The target was the HTH LytTR-type domain-containing protein from Runella.

Target sequence: MNALTYPPSPLLVKTPPQRKASIPKLTLPYMNRFVSIPINQILYIQSDVNYSNIYLKDGRRFLVAKTLKEYNQELKTYPFARIHKSFLVNLDSITSCDFPEYEVHLQNGLCLPIARRKRKVFQQVYHFFQRAHRIAS

Starting binder: PEEEEYRRELERVKKEMDEAIEKVRRKKKRGGRLSSEEIEEVRHFMGKLLHKMWEILEALEELQ

Predicted starting complex, target first:
Amino acid sequence: MNALTYPPSPLLVKTPPQRKASIPKLTLPYMNRFVSIPINQILYIQSDVNYSNIYLKDGRRFLVAKTLKEYNQELKTYPFARIHKSFLVNLDSITSCDFPEYEVHLQNGLCLPIARRKRKVFQQVYHFFQRAHRIAS
Amino acid sequence: PEEEEYRRELERVKKEMDEAIEKVRRKKKRGGRLSSEEIEEVRHFMGKLLHKMWEILEALEELQ
């Protein structure tokens, strides 16, 4: 028996002559309903046992019954990185990295640790992210 | 042989990323600015490549 709410309606799959969606969104179960949030509003996602806390740029937080592993898979086409067993971070939300201390600093002032085993991988991936971000800006 | 395959795939991902960056650079030179939709398309494509790069690099770390 699912402790979560009802699944979203599949009826949105119709054959209209439509343009592509302009803003990618993530659908979350919340209070026996579903909420769609723009992916670019996510700061980071934190593991909480069998739940995840999704933190937004505007200060909202959603507790959802889905694992960080599942969100990492769902968000695999967006610039998110699992820098720690407890943290999946939106690279767009990082304002700076402290490489001597192995921390990322988020736009809300929060600092998150980079797990020891992720440090080399993060440095290389973040280097390419910064190149891509510089070009798109 | 497994390590070699990962290295080849990593270079392929890096090349795709460099090509995407170069395409954006050329468009900026020619037309100035990207639209909001074009920016989101680039970010989406780069997100895919970054995620794939992450997986490859982790696999290589485990082979060492």

Every binding call here came from a predicted interface, with structures and outcomes alike computed rather than measured.

W54G was predicted to leave the binder holding the target far less tightly than the starting template did. On the binder's second helix, Trp54 had nestled among target Ala81, Arg82, Ile83, Lys118, Val121, Phe122 and Val125. Glycine only grazed the two valines. Emptying this largely hydrophobic pocket probably cost much more than was recovered by a new hydrogen bond from binder His51 to the backbone of target Asn72. The template kept its tryptophan.

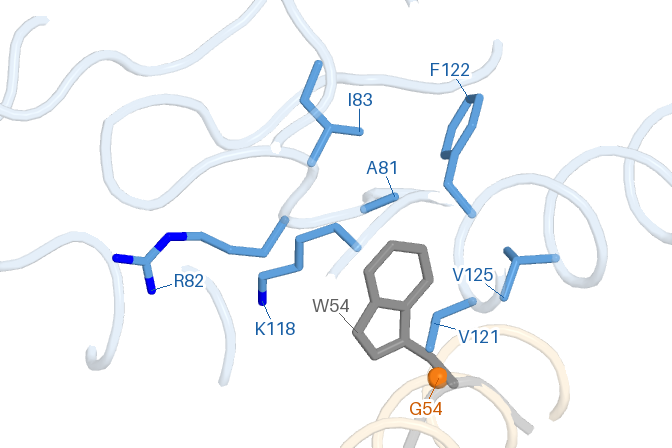
W54G is shown among target Ala81, Ile83, Val121, Phe122 and Val125, with the old side chain gray, the new one orange and target residues blue. Each close-up shows one of several predicted models, with close polar atoms joined by dashes; the text counts only contacts that most of the models share.

Mutant: K23R+M46F | predicted binding: improved relative to the template. Position 23, on the binder's first helix, made no lasting target contact as lysine or arginine. On the second helix, Met46 had rested against target Ala132, and Phe46 reached Ile135 as well, while binder His51 lost its contact with target Asn72. A ring covering more nonpolar surface was the likelier explanation, although neither swap was tested alone. This mutant became the template.

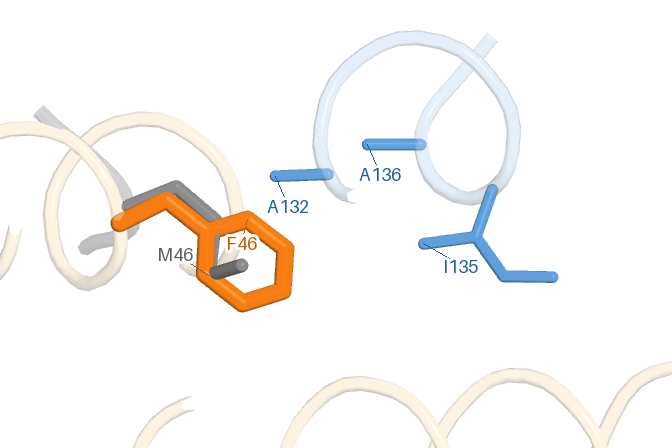
M46F is shown beside target Ala132, Ile135 and Ala136.

With L57F in place, the binder was predicted to underperform the template. Leu57, late in the second helix, had lain against target Val121 and Gln124. Phenylalanine kept both and added Val125, and binder His51 regained target Asn72. These added contacts did not explain the decline. Leucine stayed.

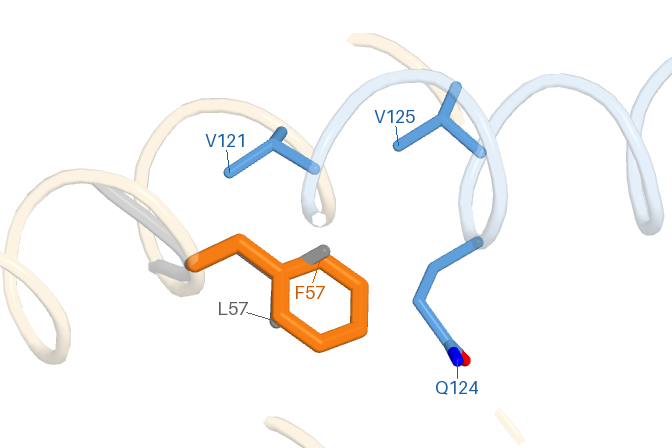
L57F is shown near target Val121, Gln124 and Val125, with the old binder laid onto the new pose.

H51E+E58F left the binder attached far less tightly in the prediction. Binder His51 had hydrogen-bonded to the backbone of target Leu75, Tyr78 and Phe80 and leaned on Lys76, whereas Glu51 merely brushed Lys76. Further along the second helix, Phe58 touched target Lys118 but gave up the glutamate's salt bridge to it and its contact with Val121. Binder His44 also let go of target Thr77 and Tyr78. Losing polar anchors at two sites plausibly caused the drop, and both swaps were discarded.

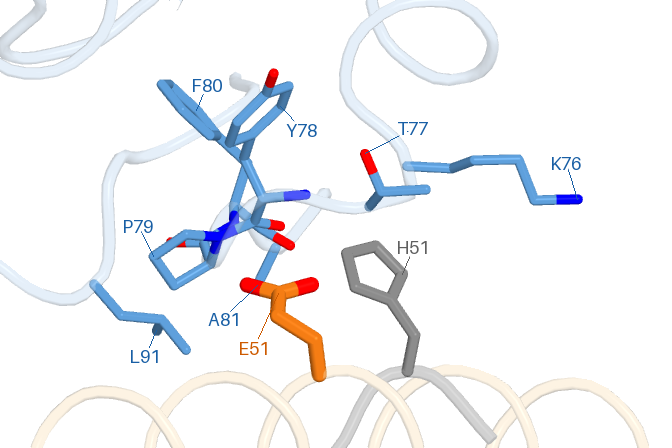
H51E is shown against the target stretch from Lys76 to Ala81, along with Leu91.

Mutant: R43D+F46Q | predicted binding: weakened relative to the template. Both swaps lay on the second helix, where Arg43 had only skimmed the target and Asp43 did no more. Gln46 kept target Ala132 but traded Ile135 for Phe129, and binder His44 came away from target Tyr78. A polar amide may have suited this greasy patch poorly, though the charge reversal at binder position 43 could also have mattered. Neither swap was kept.

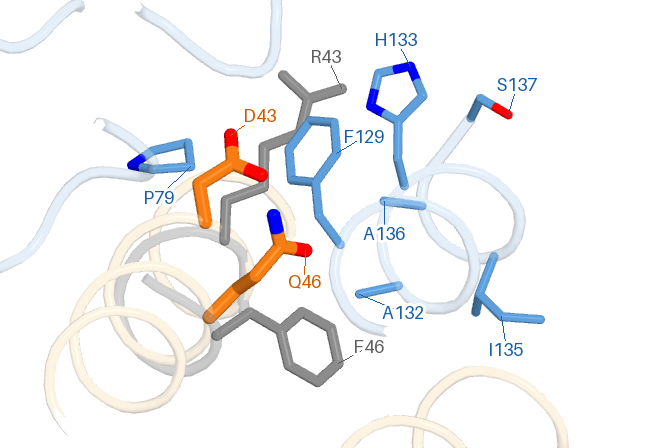
R43D+F46Q is shown with target Pro79, Phe129, Ala132, His133 and Ile135.

Carrying G47H+W54Y, the modelled binder fell short of the template. Where Gly47 on the second helix had hardly reached the target, histidine met the loop at Thr77, Tyr78 and Pro79 and hydrogen-bonded to the Thr77 backbone. Binder Tyr54 bonded to the backbone of target Arg82 but lost Ile83 and Lys118. On the first helix, Ile21 parted from target Arg131 and Arg25 from target Ile135. A less well filled pocket or crowding at the loop could have been responsible. The template was retained.

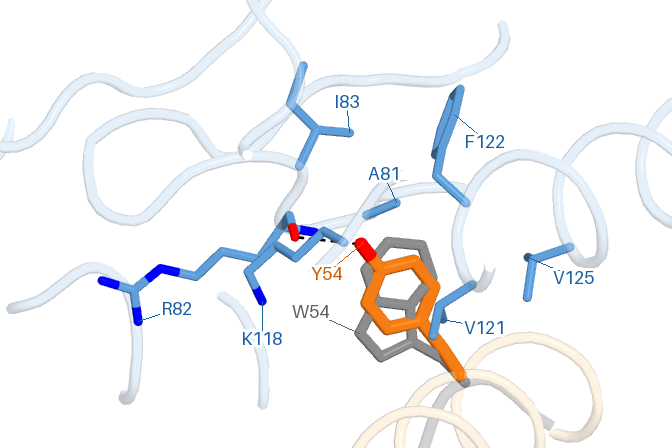
W54Y is shown among target Ala81, Arg82, Ile83, Lys118, Val121, Phe122 and Val125.

I21K+I39A was predicted to loosen the binder's hold. Ile21, on the first helix, had contacted target Arg131, Ala132 and Ile135. Lysine still lay against Ile135 but brought a positive charge close to Arg131, a likely source of repulsion. Binder position 39 barely reached target Ala136 either way. The pose also shifted: binder Val42 gained target Ala136, while Phe46 lost target Ile135 and Trp54 lost target Lys118. The mutant was dropped.

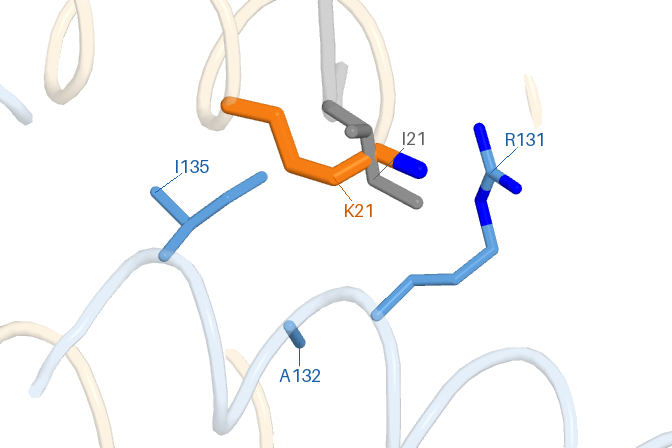
I21K is shown next to target Arg131, Ala132 and Ile135.

Mutant: G47A | predicted binding: improved relative to the template. The added methyl group settled against target Thr77, Tyr78 and Pro79, which glycine had only grazed, and binder Arg43 gained a hydrogen bond to the backbone of target Ala136. Alanine probably filled a small gap and may have steadied the helix. Histidine had reached the same loop, but its pairing with W54Y left the tolerance for more bulk unknown. G47A joined the template.

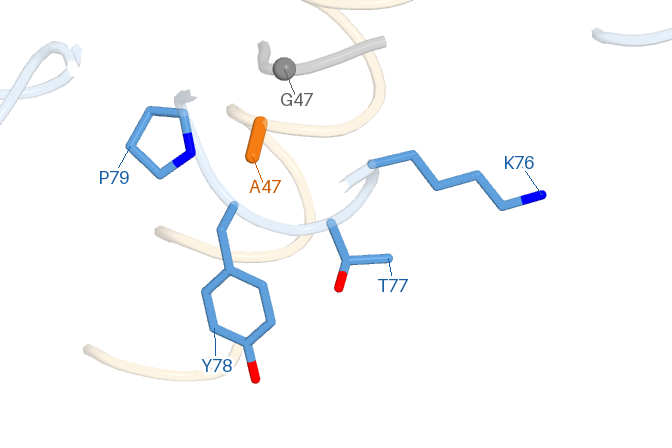
G47A is shown facing target Lys76, Thr77, Tyr78 and Pro79.

With I39R in place, the binder was expected to roughly match the template. Early in the second helix, Ile39 had just brushed target Ala136, and arginine made similarly faint contact with Ala136 and Ser137. Binder Lys28 gained a hydrogen bond to the backbone of target Ser137 as binder Arg43 lost its bond to Ala136, perhaps an even trade. The swap was not kept.

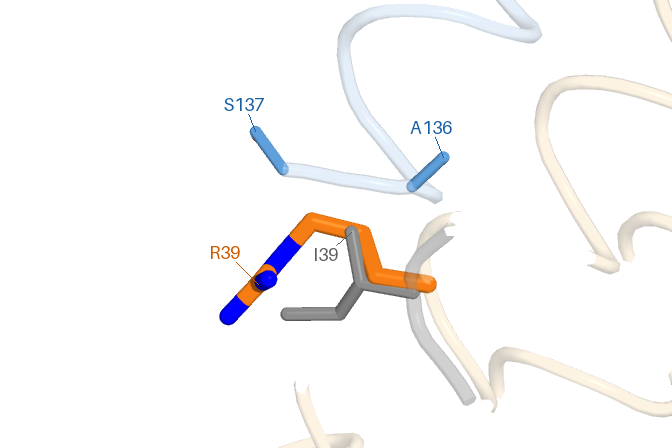
I39R is shown near target Ala136 and Ser137.

R23Y+K52M left predicted binding about as tight as before. Neither original binder residue had held a steady contact. Tyr23 now touched target Leu11, and Met52, on the second helix, met target Thr5, Tyr6 and Pro7. These partners lay near the target's N-terminus, which may have been too mobile to offer much grip. The template stood.

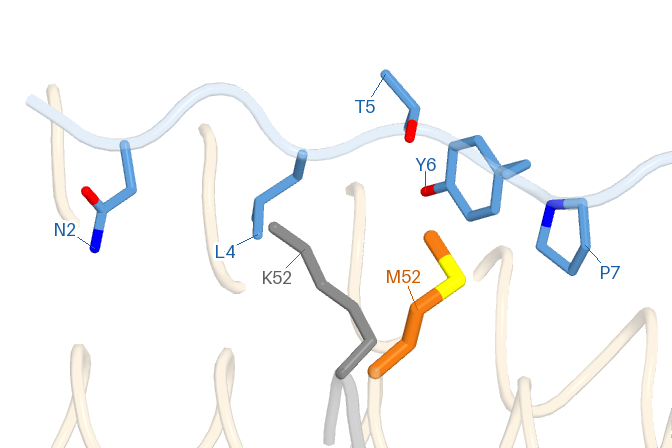
K52M is shown with target Asn2, Leu4, Thr5, Tyr6 and Pro7.

Mutant: V42W+L57Y | predicted binding: essentially unchanged relative to the template. On the second helix, Trp42 covered target Ala132, Ile135 and Ala136, where valine had scarcely reached Ala136. Binder Tyr57 added target Lys120 to the leucine's contacts. Among other rearrangements, binder Phe46 moved from target Ile135 to Phe128, Leu50 lost target Phe128, and Arg43 lost its hydrogen bond to the target backbone. Gains and losses may have cancelled, and neither swap was carried forward.

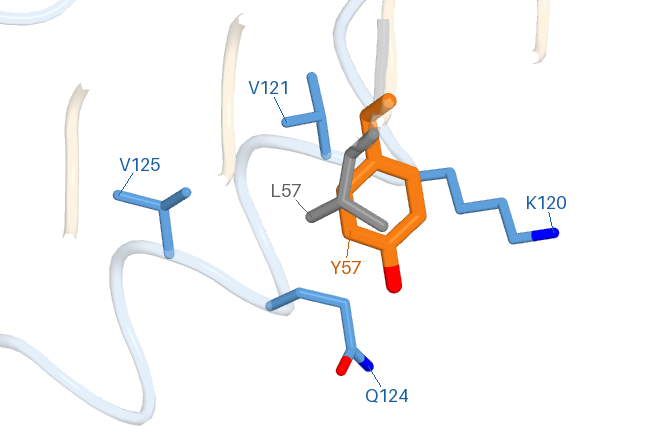
L57Y is shown beside target Lys120, Val121, Gln124 and Val125.

With E40Q, the modelled binder stayed about level with the template. Glu40, on the second helix, had made only glancing contact with target Pro24 and Tyr78, and glutamine brushed Pro24 alone. The charge had formed no salt bridge with the target, which probably made it dispensable. The template kept glutamate.

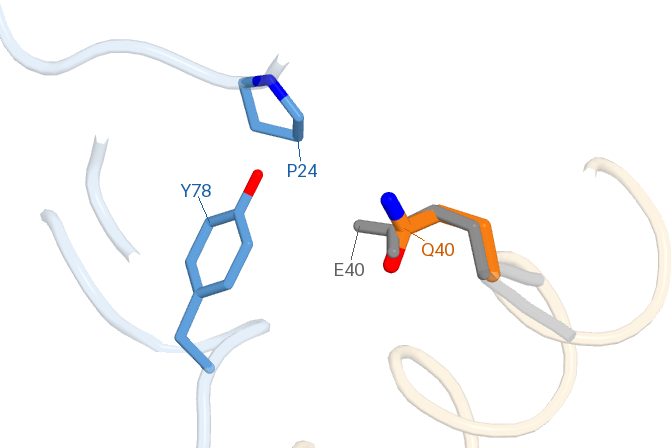
E40Q is shown near target Pro24 and Tyr78.

R25W+K52M was predicted to leave the binder holding on about as tightly. On the first helix, Trp25 rested on target Ile135 just as arginine had, so the large ring found no new partner. Binder Met52 made no lasting contact this time, suggesting that its earlier encounter with the target's N-terminus had been loose. Both swaps were set aside.

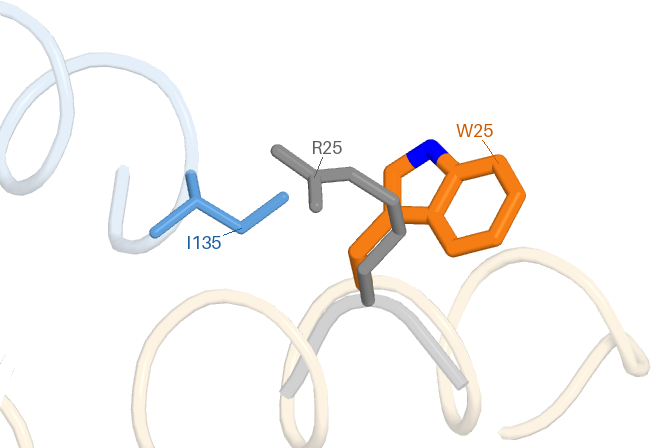
R25W is shown against target Ile135.

Mutant: E38G+L50G | predicted binding: weakened relative to the template. Binder position 38 had no steady partner before or after. Leu50 had pressed against target Val125, Phe128 and Phe129, and glycine barely reached the first two. Binder Lys14 and Met53 also lost target Phe128, although Phe46 picked it up. Uncovering this hydrophobic patch was the likely cost, and two glycines may also have destabilized the second helix. The template was unchanged.

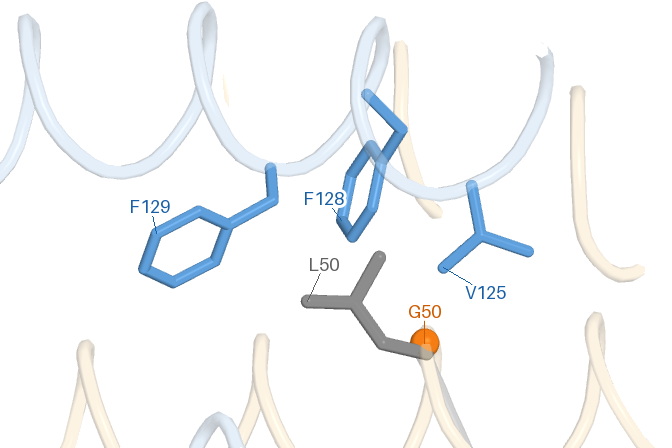
L50G is shown with target Val125, Phe128 and Phe129.

With M17F+I21E in place, the binder was predicted to outbind the template. On the first helix, Met17 had touched only target Phe128, whereas Phe17 spanned Phe128, Arg131 and Ala132. Binder Glu21 kept the contact with target Ile135 and formed a salt bridge with Arg131, where lysine had earlier placed a like charge. Elsewhere, binder Lys28 gained a hydrogen bond to the target backbone, Arg43 lost one, and Met53 slipped off target Val125. Broader packing and complementary charge both plausibly helped, but their shares could not be separated. The mutant became the template.

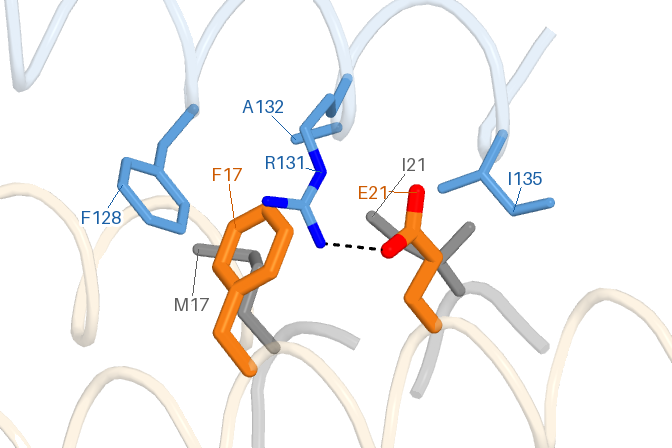
M17F+I21E is shown facing target Phe128, Arg131, Ala132 and Ile135.

R26G left computed binding about as tight as the template's. Position 26, late in the binder's first helix, had no persistent target contact as arginine or glycine, so there was apparently little to lose at the interface. The swap was not adopted.

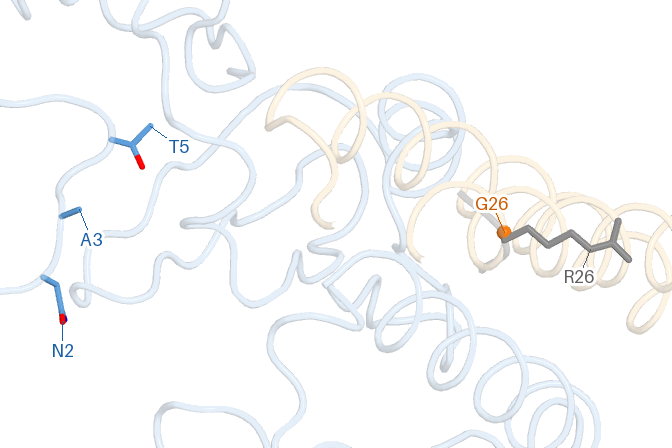
R26G is shown with target Asn2, Ala3 and Thr5.

The best design overall carried M17F+I21E+K23R+M46F+G47A and was predicted to bind far better than the starting binder, with a confidently modelled interface.

Final binder: PEEEEYRRELERVKKEFDEAEERVRRKKKRGGRLSSEEIEEVRHFFAKLLHKMWEILEALEELQ

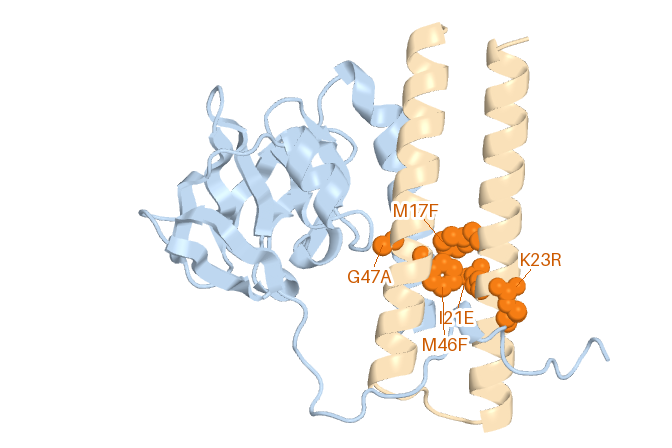
The whole final complex is shown with the target pale blue, the binder pale orange and the side chains that differ from the start as orange spheres.

Against this target, the predictions favored a hydrophobic core on the binder's second helix. Its best-supported member was Trp54, filling the pocket between the target's Ala81 to Ile83 strand and the helix bearing Val121, Phe122 and Val125. Binder Leu50, Phe46 and, from the first helix, Phe17 extended the nonpolar cover over target Phe128, Phe129, Ala132 and Ile135, though these positions were tested only in paired swaps. Single swaps favored alanine over glycine at binder position 47, against the target's Thr77 to Pro79 loop, and leucine over phenylalanine at 57.

Around that core, again on paired evidence, the predictions favored matched polar partners: binder His51 for the target backbone at Tyr78 and Phe80, Glu58 for target Lys118, and Glu21, beside the unchanged Asp18, for target Arg131. They disfavored mutants that shrank binder residue 50 or 54, made 46 polar, replaced His51 and Glu58 together, or set a positive charge next to target Arg131. Swaps at peripheral binder positions 25, 26, 39, 40 and 52 brought no predicted gain, and extra contacts alone were no guarantee of one.